Side chain choices for a minibinder against 6-phosphogluconolactonase

The most distinctive residue at this site is the target's N-terminal methionine, which offers both a flexible hydrophobic side chain and backbone for hydrogen bonding. The target is a gammaproteobacterial 6-phosphogluconolactonase, and the binder has 72 residues. All structures and binding effects here are computed, with none tested experimentally.

Target sequence: MSLSSLAAARGLPLHQASSAAEQAQQLAERVAEALNRALSTSATASLALSGGRSPEAFLRQLDRQPVNWSRIRLTLVDERWVPDTHADSNAGLVRRCMPTALRSATWYGLYQGGAPQRQPESDAQAASAFLQAWLPLDVVVLGMGTDGHCASLFPEQPGLEARLARNAPALCEAVPGPQQAPRLTLTGAALRTARLQLLAISGEDKYQRLCDAFVGPATQWPVAAFLAPPLEIFYSPEG

Starting binder: NSPGTEEENVALFARLLRQYGDSDRFEELMRVLHAGRDDPSVDDAELARRAAAHGIGGPDVMEFFRRLRAAQ

Predicted complex (target, then binder):
Amino acid sequence: MSLSSLAAARGLPLHQASSAAEQAQQLAERVAEALNRALSTSATASLALSGGRSPEAFLRQLDRQPVNWSRIRLTLVDERWVPDTHADSNAGLVRRCMPTALRSATWYGLYQGGAPQRQPESDAQAASAFLQAWLPLDVVVLGMGTDGHCASLFPEQPGLEARLARNAPALCEAVPGPQQAPRLTLTGAALRTARLQLLAISGEDKYQRLCDAFVGPATQWPVAAFLAPPLEIFYSPEG
Amino acid sequence: NSPGTEEENVALFARLLRQYGDSDRFEELMRVLHAGRDDPSVDDAELARRAAAHGIGGPDVMEFFRRLRAAQ
């Protein structure tokens, strides 16, 4: 079954672009539109962003959008448990790509670190307590790995089903990432309750993986837990 | 010609969504079907028994299972 047919059967908008640059622009405009709509009825709006391999064009385009960033509460969907100066830091990526936004937005980066005995679980507990006041998030921007993971919610991860649930007991958890490197991840309680969820994927391998996830269990393809309204999907053949 | 036509598969998928549209129910359906697909000892009768334990059944469920197997 095609992605278009699967998305339509679930009532999910599918935005198709011909290039990575067009996809980045479409996604940035959609995020800005949703934030400005939230600001028309509320003093602030909240946004959670993904990092990873290829969001750079999108983040730079988003930083150029006509958003009153001083009214935005900005956080991450997940984070590597490293300082923001580390090459792998998602906070570092946002800082490099979105200097206009970060100049005035209220920022919460998930990683706190600093104290000699601080553990990833302590940062997750602090994030859960802090972000409670930001819920429901107005916009969440998700990517997907070639294994079907979103955030740091990996296939076959112990406790994955509870973490994916809309009623997950914590908003943020510390989990093992690739090669047991610690990750901080927002859970289904923060991500699946967001007023708008946007999934951006590119390339043929991810197209097929997302199609698989429409008819497969979330324990195998965690993105499957997100395949319901209000999700919107952004696809480009190029990435 | 293993998994059926695009039009047939979309129609079947849409019928299952109407029947199991609750996201928890659809997730449970997918777990049952994939567990049965991945176990070579599970025939149609055994799948029907496993599915019935979850309140899952009917000709559309069985047809979808056969198509999932054929797509392997």
């Amino acid at each position: 079954m095609s992605l278009s047919s699967l998305a339509a059967a679930r009532g999910l908008p599918l935005h198709q672009a011909s290039s990575a640059a067009e996809q980045a622009q479409q996604l940035a405009e959609r995020v800005a539109e949703a934030l400005n709509r939230a600001l028309s009825t509320s003093a602030t709006a909240s946004l959670a962003l993904s990092g990873g391999r290829s969001p750079e064009a999108f983040l730079r385009q988003l930083d150029r959008q006509p958003v009153n960033w001083s009214r935005i509460r900005l956080t991450l969907v997940d984070e590597r448990w490293v300082p923001d100066t580390h090459a792998d830091s998602n906070a570092g990526l946002v800082r490099r790509c979105m200097p206009t936004a970060l100049r005035s937005a209220t920022w919460y980066g998930l990683y706190q670190g600093g104290a000699p005995q601080r553990q990833p679980e302590s940062d997750a507990q602090a994030a859960s307590a802090f972000l409670q006041a930001w819920l429901p998030l107005d916009v969440v921007v998700l990517g997907m790995g070639t294994d079907g993971h979103c955030a740091s919610l990996f296939p076959e991860q112990p406790g994955l089903e509870a973490r994916l649930a809309r009623n997950a007991p914590a908003l943020c958890e510390a989990v093992p990432g690739p090669q047991q490197a610690p990750r901080l991840t927002l859970t289904g309680a923060a991500l699946r309750t967001a007023r708008l969820q946007l999934l951006a994927i590119s390339g043929e391998d991810k197209y097929q993986r997302l199609c698989d996830a429409f008819v497969g269990p979330a324990t195998q393809w965690p993105v499957a837990a997100f395949l319901a309204p209000p999700l919107e999907i952004f696809y480009s053949p190029e990435g | 010609n293993s998994p059926g036509t695009e039009e047939e598969n979309v129609a079947l998928f849409a019928r299952l969504l109407r029947q199991y549209g609750d996201s928890d129910r659809f997730e449970e359906l997918m777990r049952v079907l994939h567990a049965g697909r991945d176990d070579p000892s599970v025939d149609d009768a055994e799948l029907a028994r496993r599915a019935a334990a979850h309140g899952i059944g009917g000709p559309d469920v069985m047809e979808f299972f056969r198509r999932l197997r054929a797509a392997q």

The binder's helix 1 lies against the target from Met1 to Arg10, while helix 2 covers target Val215 to Ala218. Each variant is compared with the baseline, meaning the best design so far.

1. The E6Y change seems to hurt predicted binding badly. Binder Glu6, in helix 1, rests against target Met1 and hydrogen bonds to the Met1 and Ser2 backbone, plus Ser2 and Ser5. Tyrosine yields no reliable pose, so I can only infer that it substitutes poorly for that carboxylate.

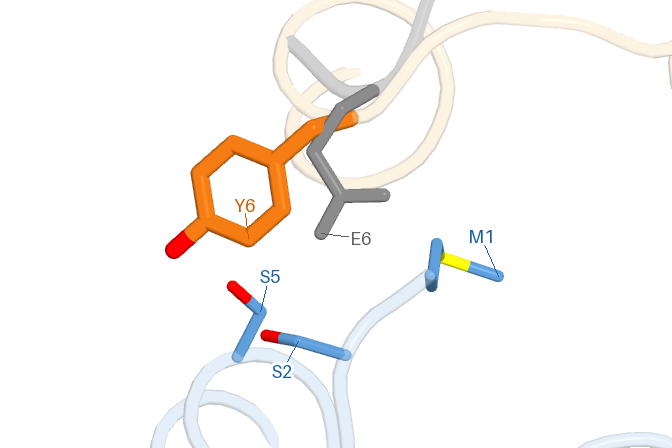
E6Y laid onto the earlier pose near target Met1, Ser2 and Ser5, with the old side chain gray, the new orange and the target blue. In every panel, a dashed line is a polar contact in that particular model; some don't hold up in repeat predictions, and the text doesn't count them.

2. I'd call R31E a heavy loser for predicted binding. Binder Arg31, in helix 2, forms a salt bridge with target Glu161, and the variant cannot be placed with confidence. Charge reversal may be more than this particular baseline can absorb.

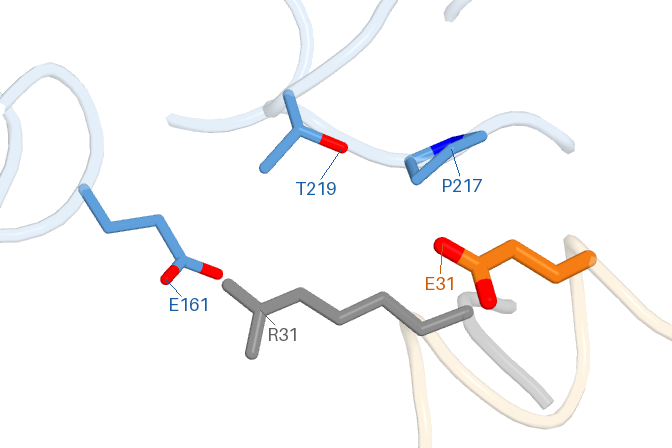
R31E beside target Glu161, Pro217 and Thr219.

3. L17V, when placed in the baseline, shifts predicted binding favorably and is kept. In helix 1, leucine touches target Ala9 and Arg10, while valine reaches only Arg10. Binder Phe13 gains target Phe214, and binder Glu27 trades target Pro217 for a salt bridge with Arg192, though Glu6 loses its bonds to the serine side chains. Perhaps the smaller residue lets the binder settle differently.

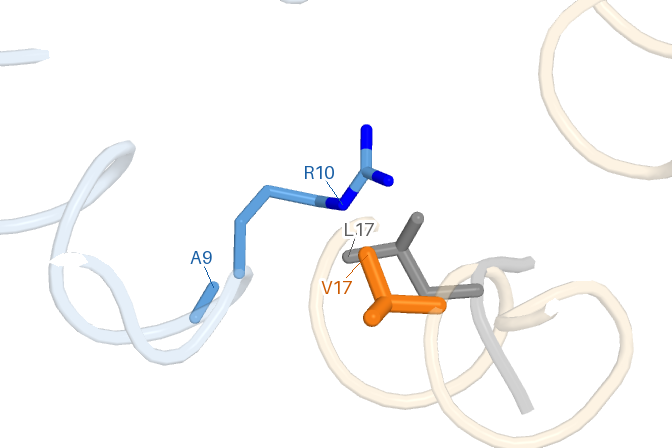
L17V with target Ala9 and Arg10.

4. The D24L change appears to weaken modeled binding sharply. Binder Asp24, in helix 2, pairs with target Arg192, whereas leucine finds no lasting partner. The lost salt bridge is the likely cost.

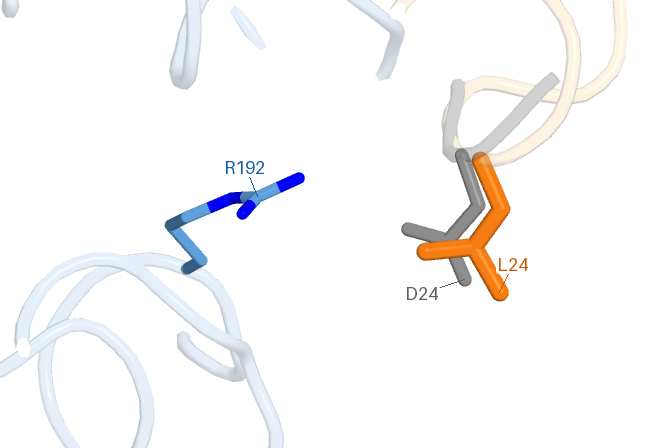
D24L and target Arg192.

5. I'd call S23I a big winner for predicted binding, and it joins the baseline. In helix 2, serine only grazes target Arg166, Arg192 and Ala228, while isoleucine packs against Ala228. Binder Glu27 leaves Arg192 for target Pro217 and Ala218, gaining a backbone hydrogen bond, and binder Phe26 loses target Arg10. The new nonpolar contact plausibly seats the helix better.

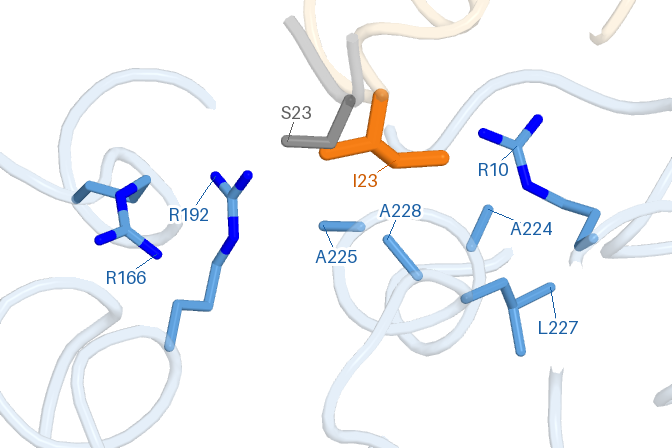
S23I among target Arg166, Arg192, Ala228 and their neighbors.

6. R31E, placed in this newer baseline, leaves predicted binding about where it was and is not kept. Arg31 now only brushes target Glu161 and Pro217. Glutamate contacts Pro217 and hydrogen bonds to target Thr219, while binder Glu27 loses Pro217. With L17V+S23I present, the interface apparently depends less on the arginine.

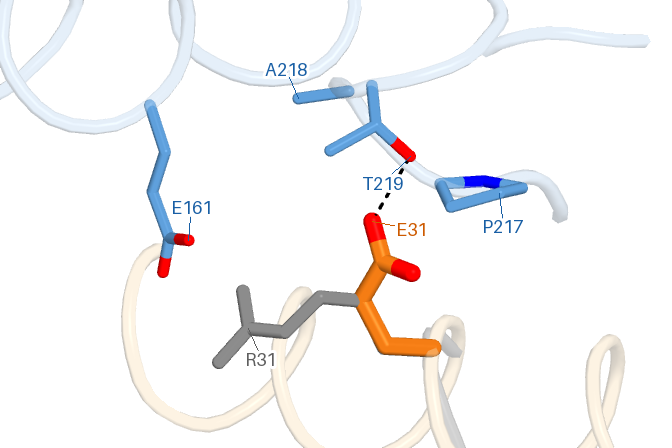
R31E with target Glu161, Pro217, Ala218 and Thr219.

7. The E6F change seems to cost a great deal of predicted binding. Glu6 still hydrogen bonds to the backbone of target Met1 and Ser2, which a phenyl ring cannot do. That is a likely cause, though there is no trustworthy pose to inspect.

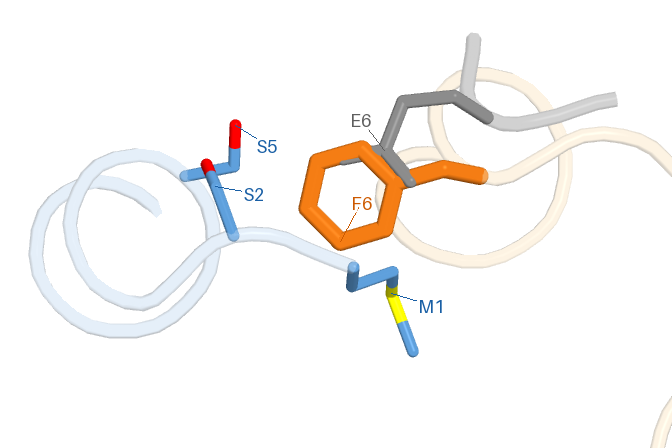
E6F laid onto the earlier pose beside target Met1, Ser2 and Ser5.

8. I'd call D24Q a major loser for modeled binding. Glutamine is polar but uncharged, and holds no steady target contact. Binder Glu27 takes over target Arg192 and gives up Pro217 and Ala218, suggesting that removing one charge disturbs a second patch too.

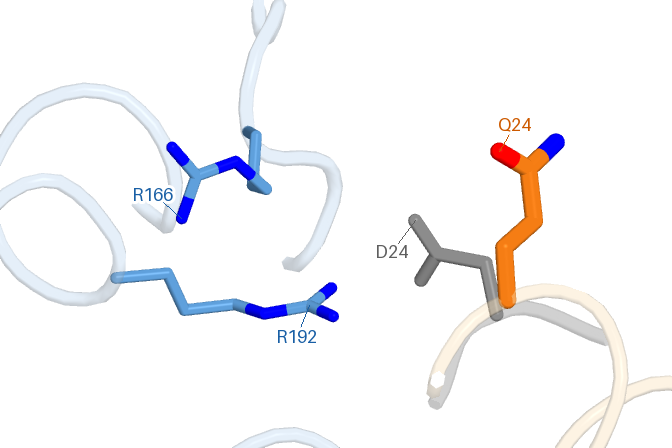
D24Q near target Arg166 and Arg192.

9. E6L, placed in the baseline, shifts predicted binding strongly for the worse. Again no dependable pose emerges. Leucine could in principle pack against target Met1, so I suspect glutamate's hydrogen bonding is what all three replacements lack.

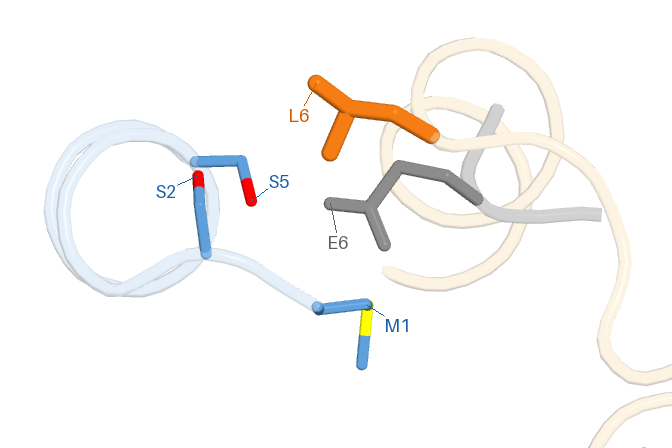
E6L with target Met1, Ser2 and Ser5.

10. The L68M change seems to do little to predicted binding and is not kept. Neither side chain at this helix 4 position engages the target consistently. Binder Glu6 loses its bond to the target Met1 backbone at no evident cost.

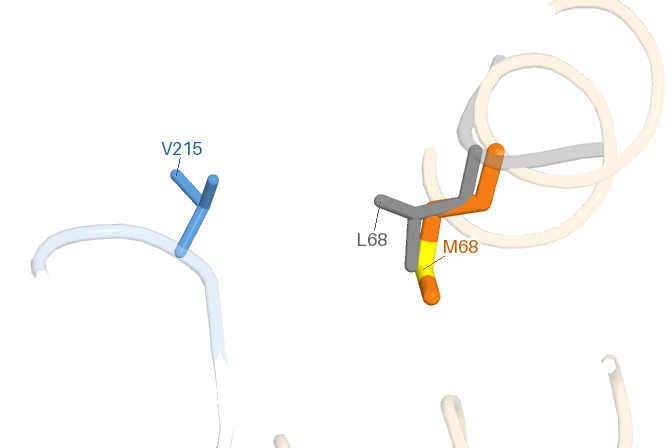
L68M shown with target Val215.

11. I'd call F13I a loser for predicted binding, by a wide margin. From helix 1, Phe13 spans target Met1, Leu6, Ala9, Arg10, Phe214 and Val215. Isoleucine retains only Met1 and Val215. Other contacts shuffle, but the simplest reading is that a shorter, branched side chain cannot cover the ring's surface.

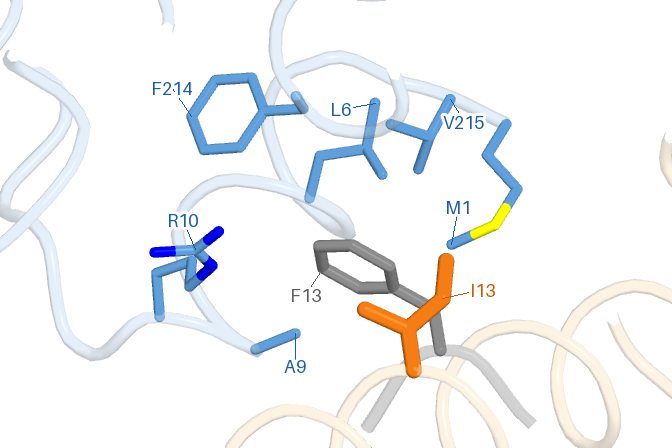
F13I among target Met1, Leu6, Ala9, Arg10, Phe214 and Val215.

12. Putting D24Y in the baseline lowers predicted binding steeply. Tyrosine leans on target Arg166 but forfeits the Arg192 salt bridge. Binder Glu27 again turns to Arg192, losing target Pro217 and its Ala218 hydrogen bond. The added packing seems a poor exchange for the charge.

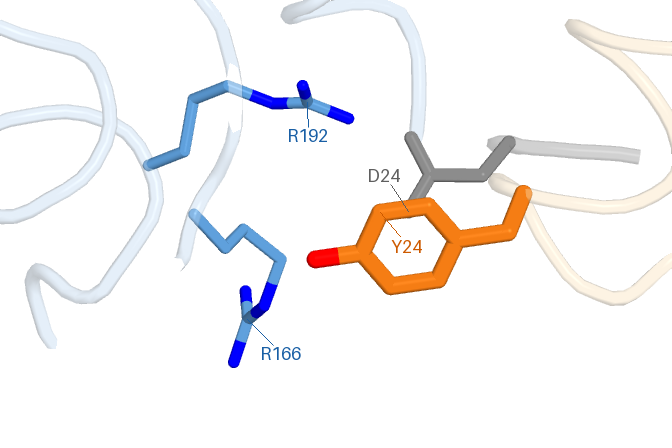
D24Y beside target Arg166 and Arg192.

13. The I23P change appears to hurt modeled binding severely. Proline still touches target Ala228, so that contact alone doesn't explain it. Binder Glu27 swaps Pro217 and its Ala218 bond for target Arg192, and binder Gly21 loses its bond to target Arg10. Proline may alter how helix 2 sits.

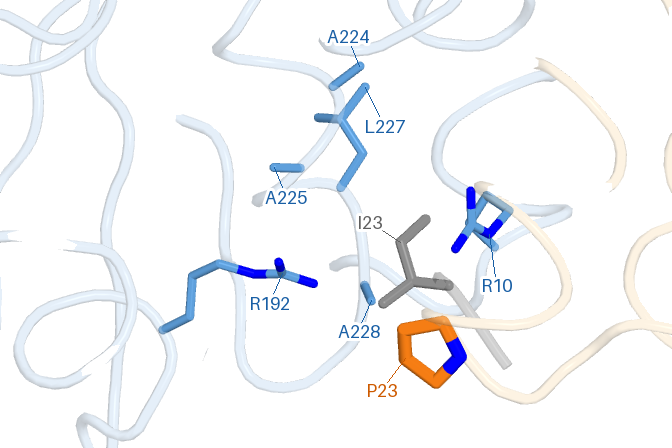
I23P near target Arg10, Arg192, Ala228 and adjacent residues.

14. I'd call G21P a winner for predicted binding, and it is carried forward. This loop glycine's backbone hydrogen bonds to target Arg10. Proline only skims Arg10, but binder Phe26 regains its packing there. The contacts hardly account for the gain, which may come from a stiffer loop.

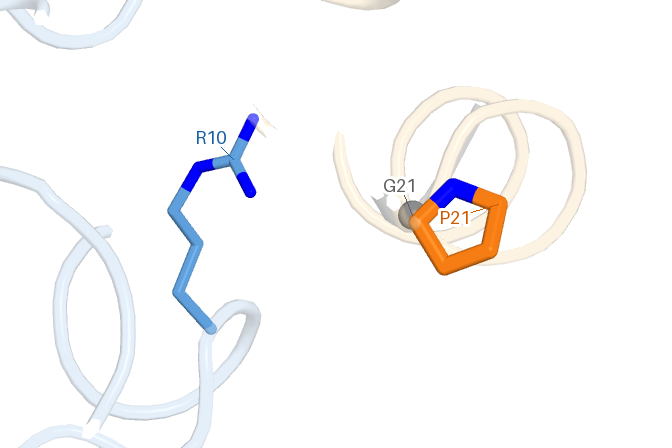
G21P and target Arg10.

15. R31L, placed in the baseline, leaves predicted binding essentially unchanged, so arginine stays. Here Arg31 both pairs with target Glu161 and rests on Pro217, and leucine keeps only the latter. The salt bridge looks dispensable in this background.

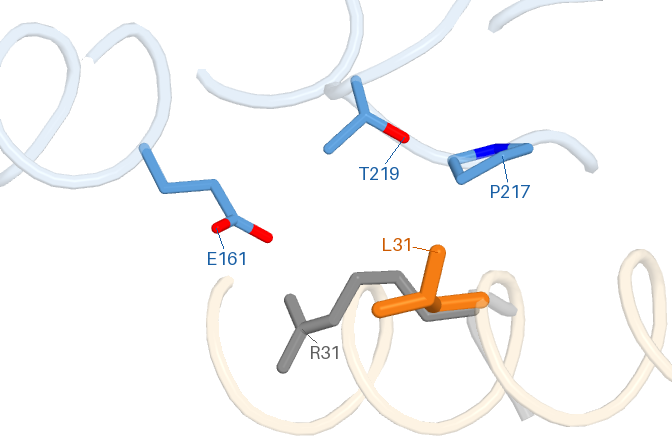
R31L with target Glu161, Pro217 and Thr219.

16. The I23N change seems to hurt predicted binding. Asparagine keeps the contact with target Ala228 and adds hydrogen bonds to Arg10 and the backbone of Ala224 and Ala225. Those bonds may not repay the cost of stripping water from an amide.

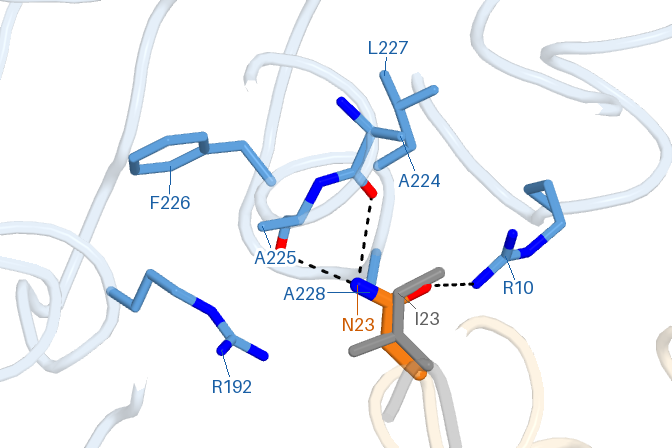
I23N among target Arg10, Ala224, Ala225, Ala228 and their neighbors.

The best design overall is L17V+S23I+G21P, with a confidently modeled interface and far better predicted binding than the start.

Final binder: NSPGTEEENVALFARLVRQYPDIDRFEELMRVLHAGRDDPSVDDAELARRAAAHGIGGPDVMEFFRRLRAAQ

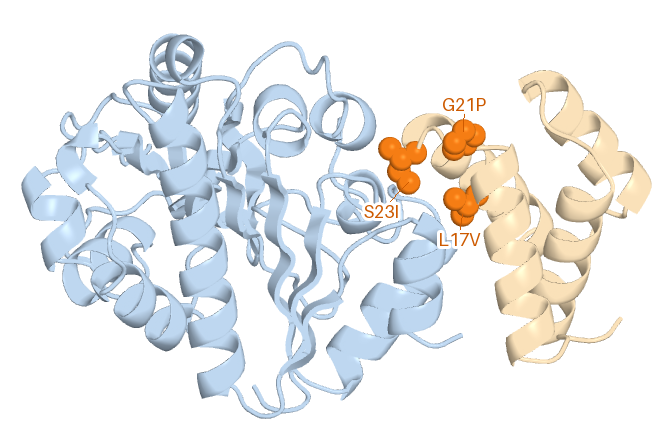
The whole final complex, with the target pale blue, the binder pale orange and side chains that differ from the start as orange spheres.

So what does this target want? The predictions favor four binder side chains above all: glutamate at 6 for the target's N-terminal backbone, phenylalanine at 13 for the surface running from Met1 across to Val215, aspartate at 24 opposite Arg192, and isoleucine at 23 against Ala228. They also prefer the smaller valine at 17 and proline in the loop at 21. Binder Glu27, Met30 and His34 cover target Val215 to Ala218, though no variant tests them directly.

In the improved backgrounds, binder position 31 tolerates glutamate or leucine, and 68 tolerates methionine. The models argue against aromatic or aliphatic replacements at 6, trading the ring at 13 for isoleucine, removing the charge at 24, and placing proline or a small polar residue at 23.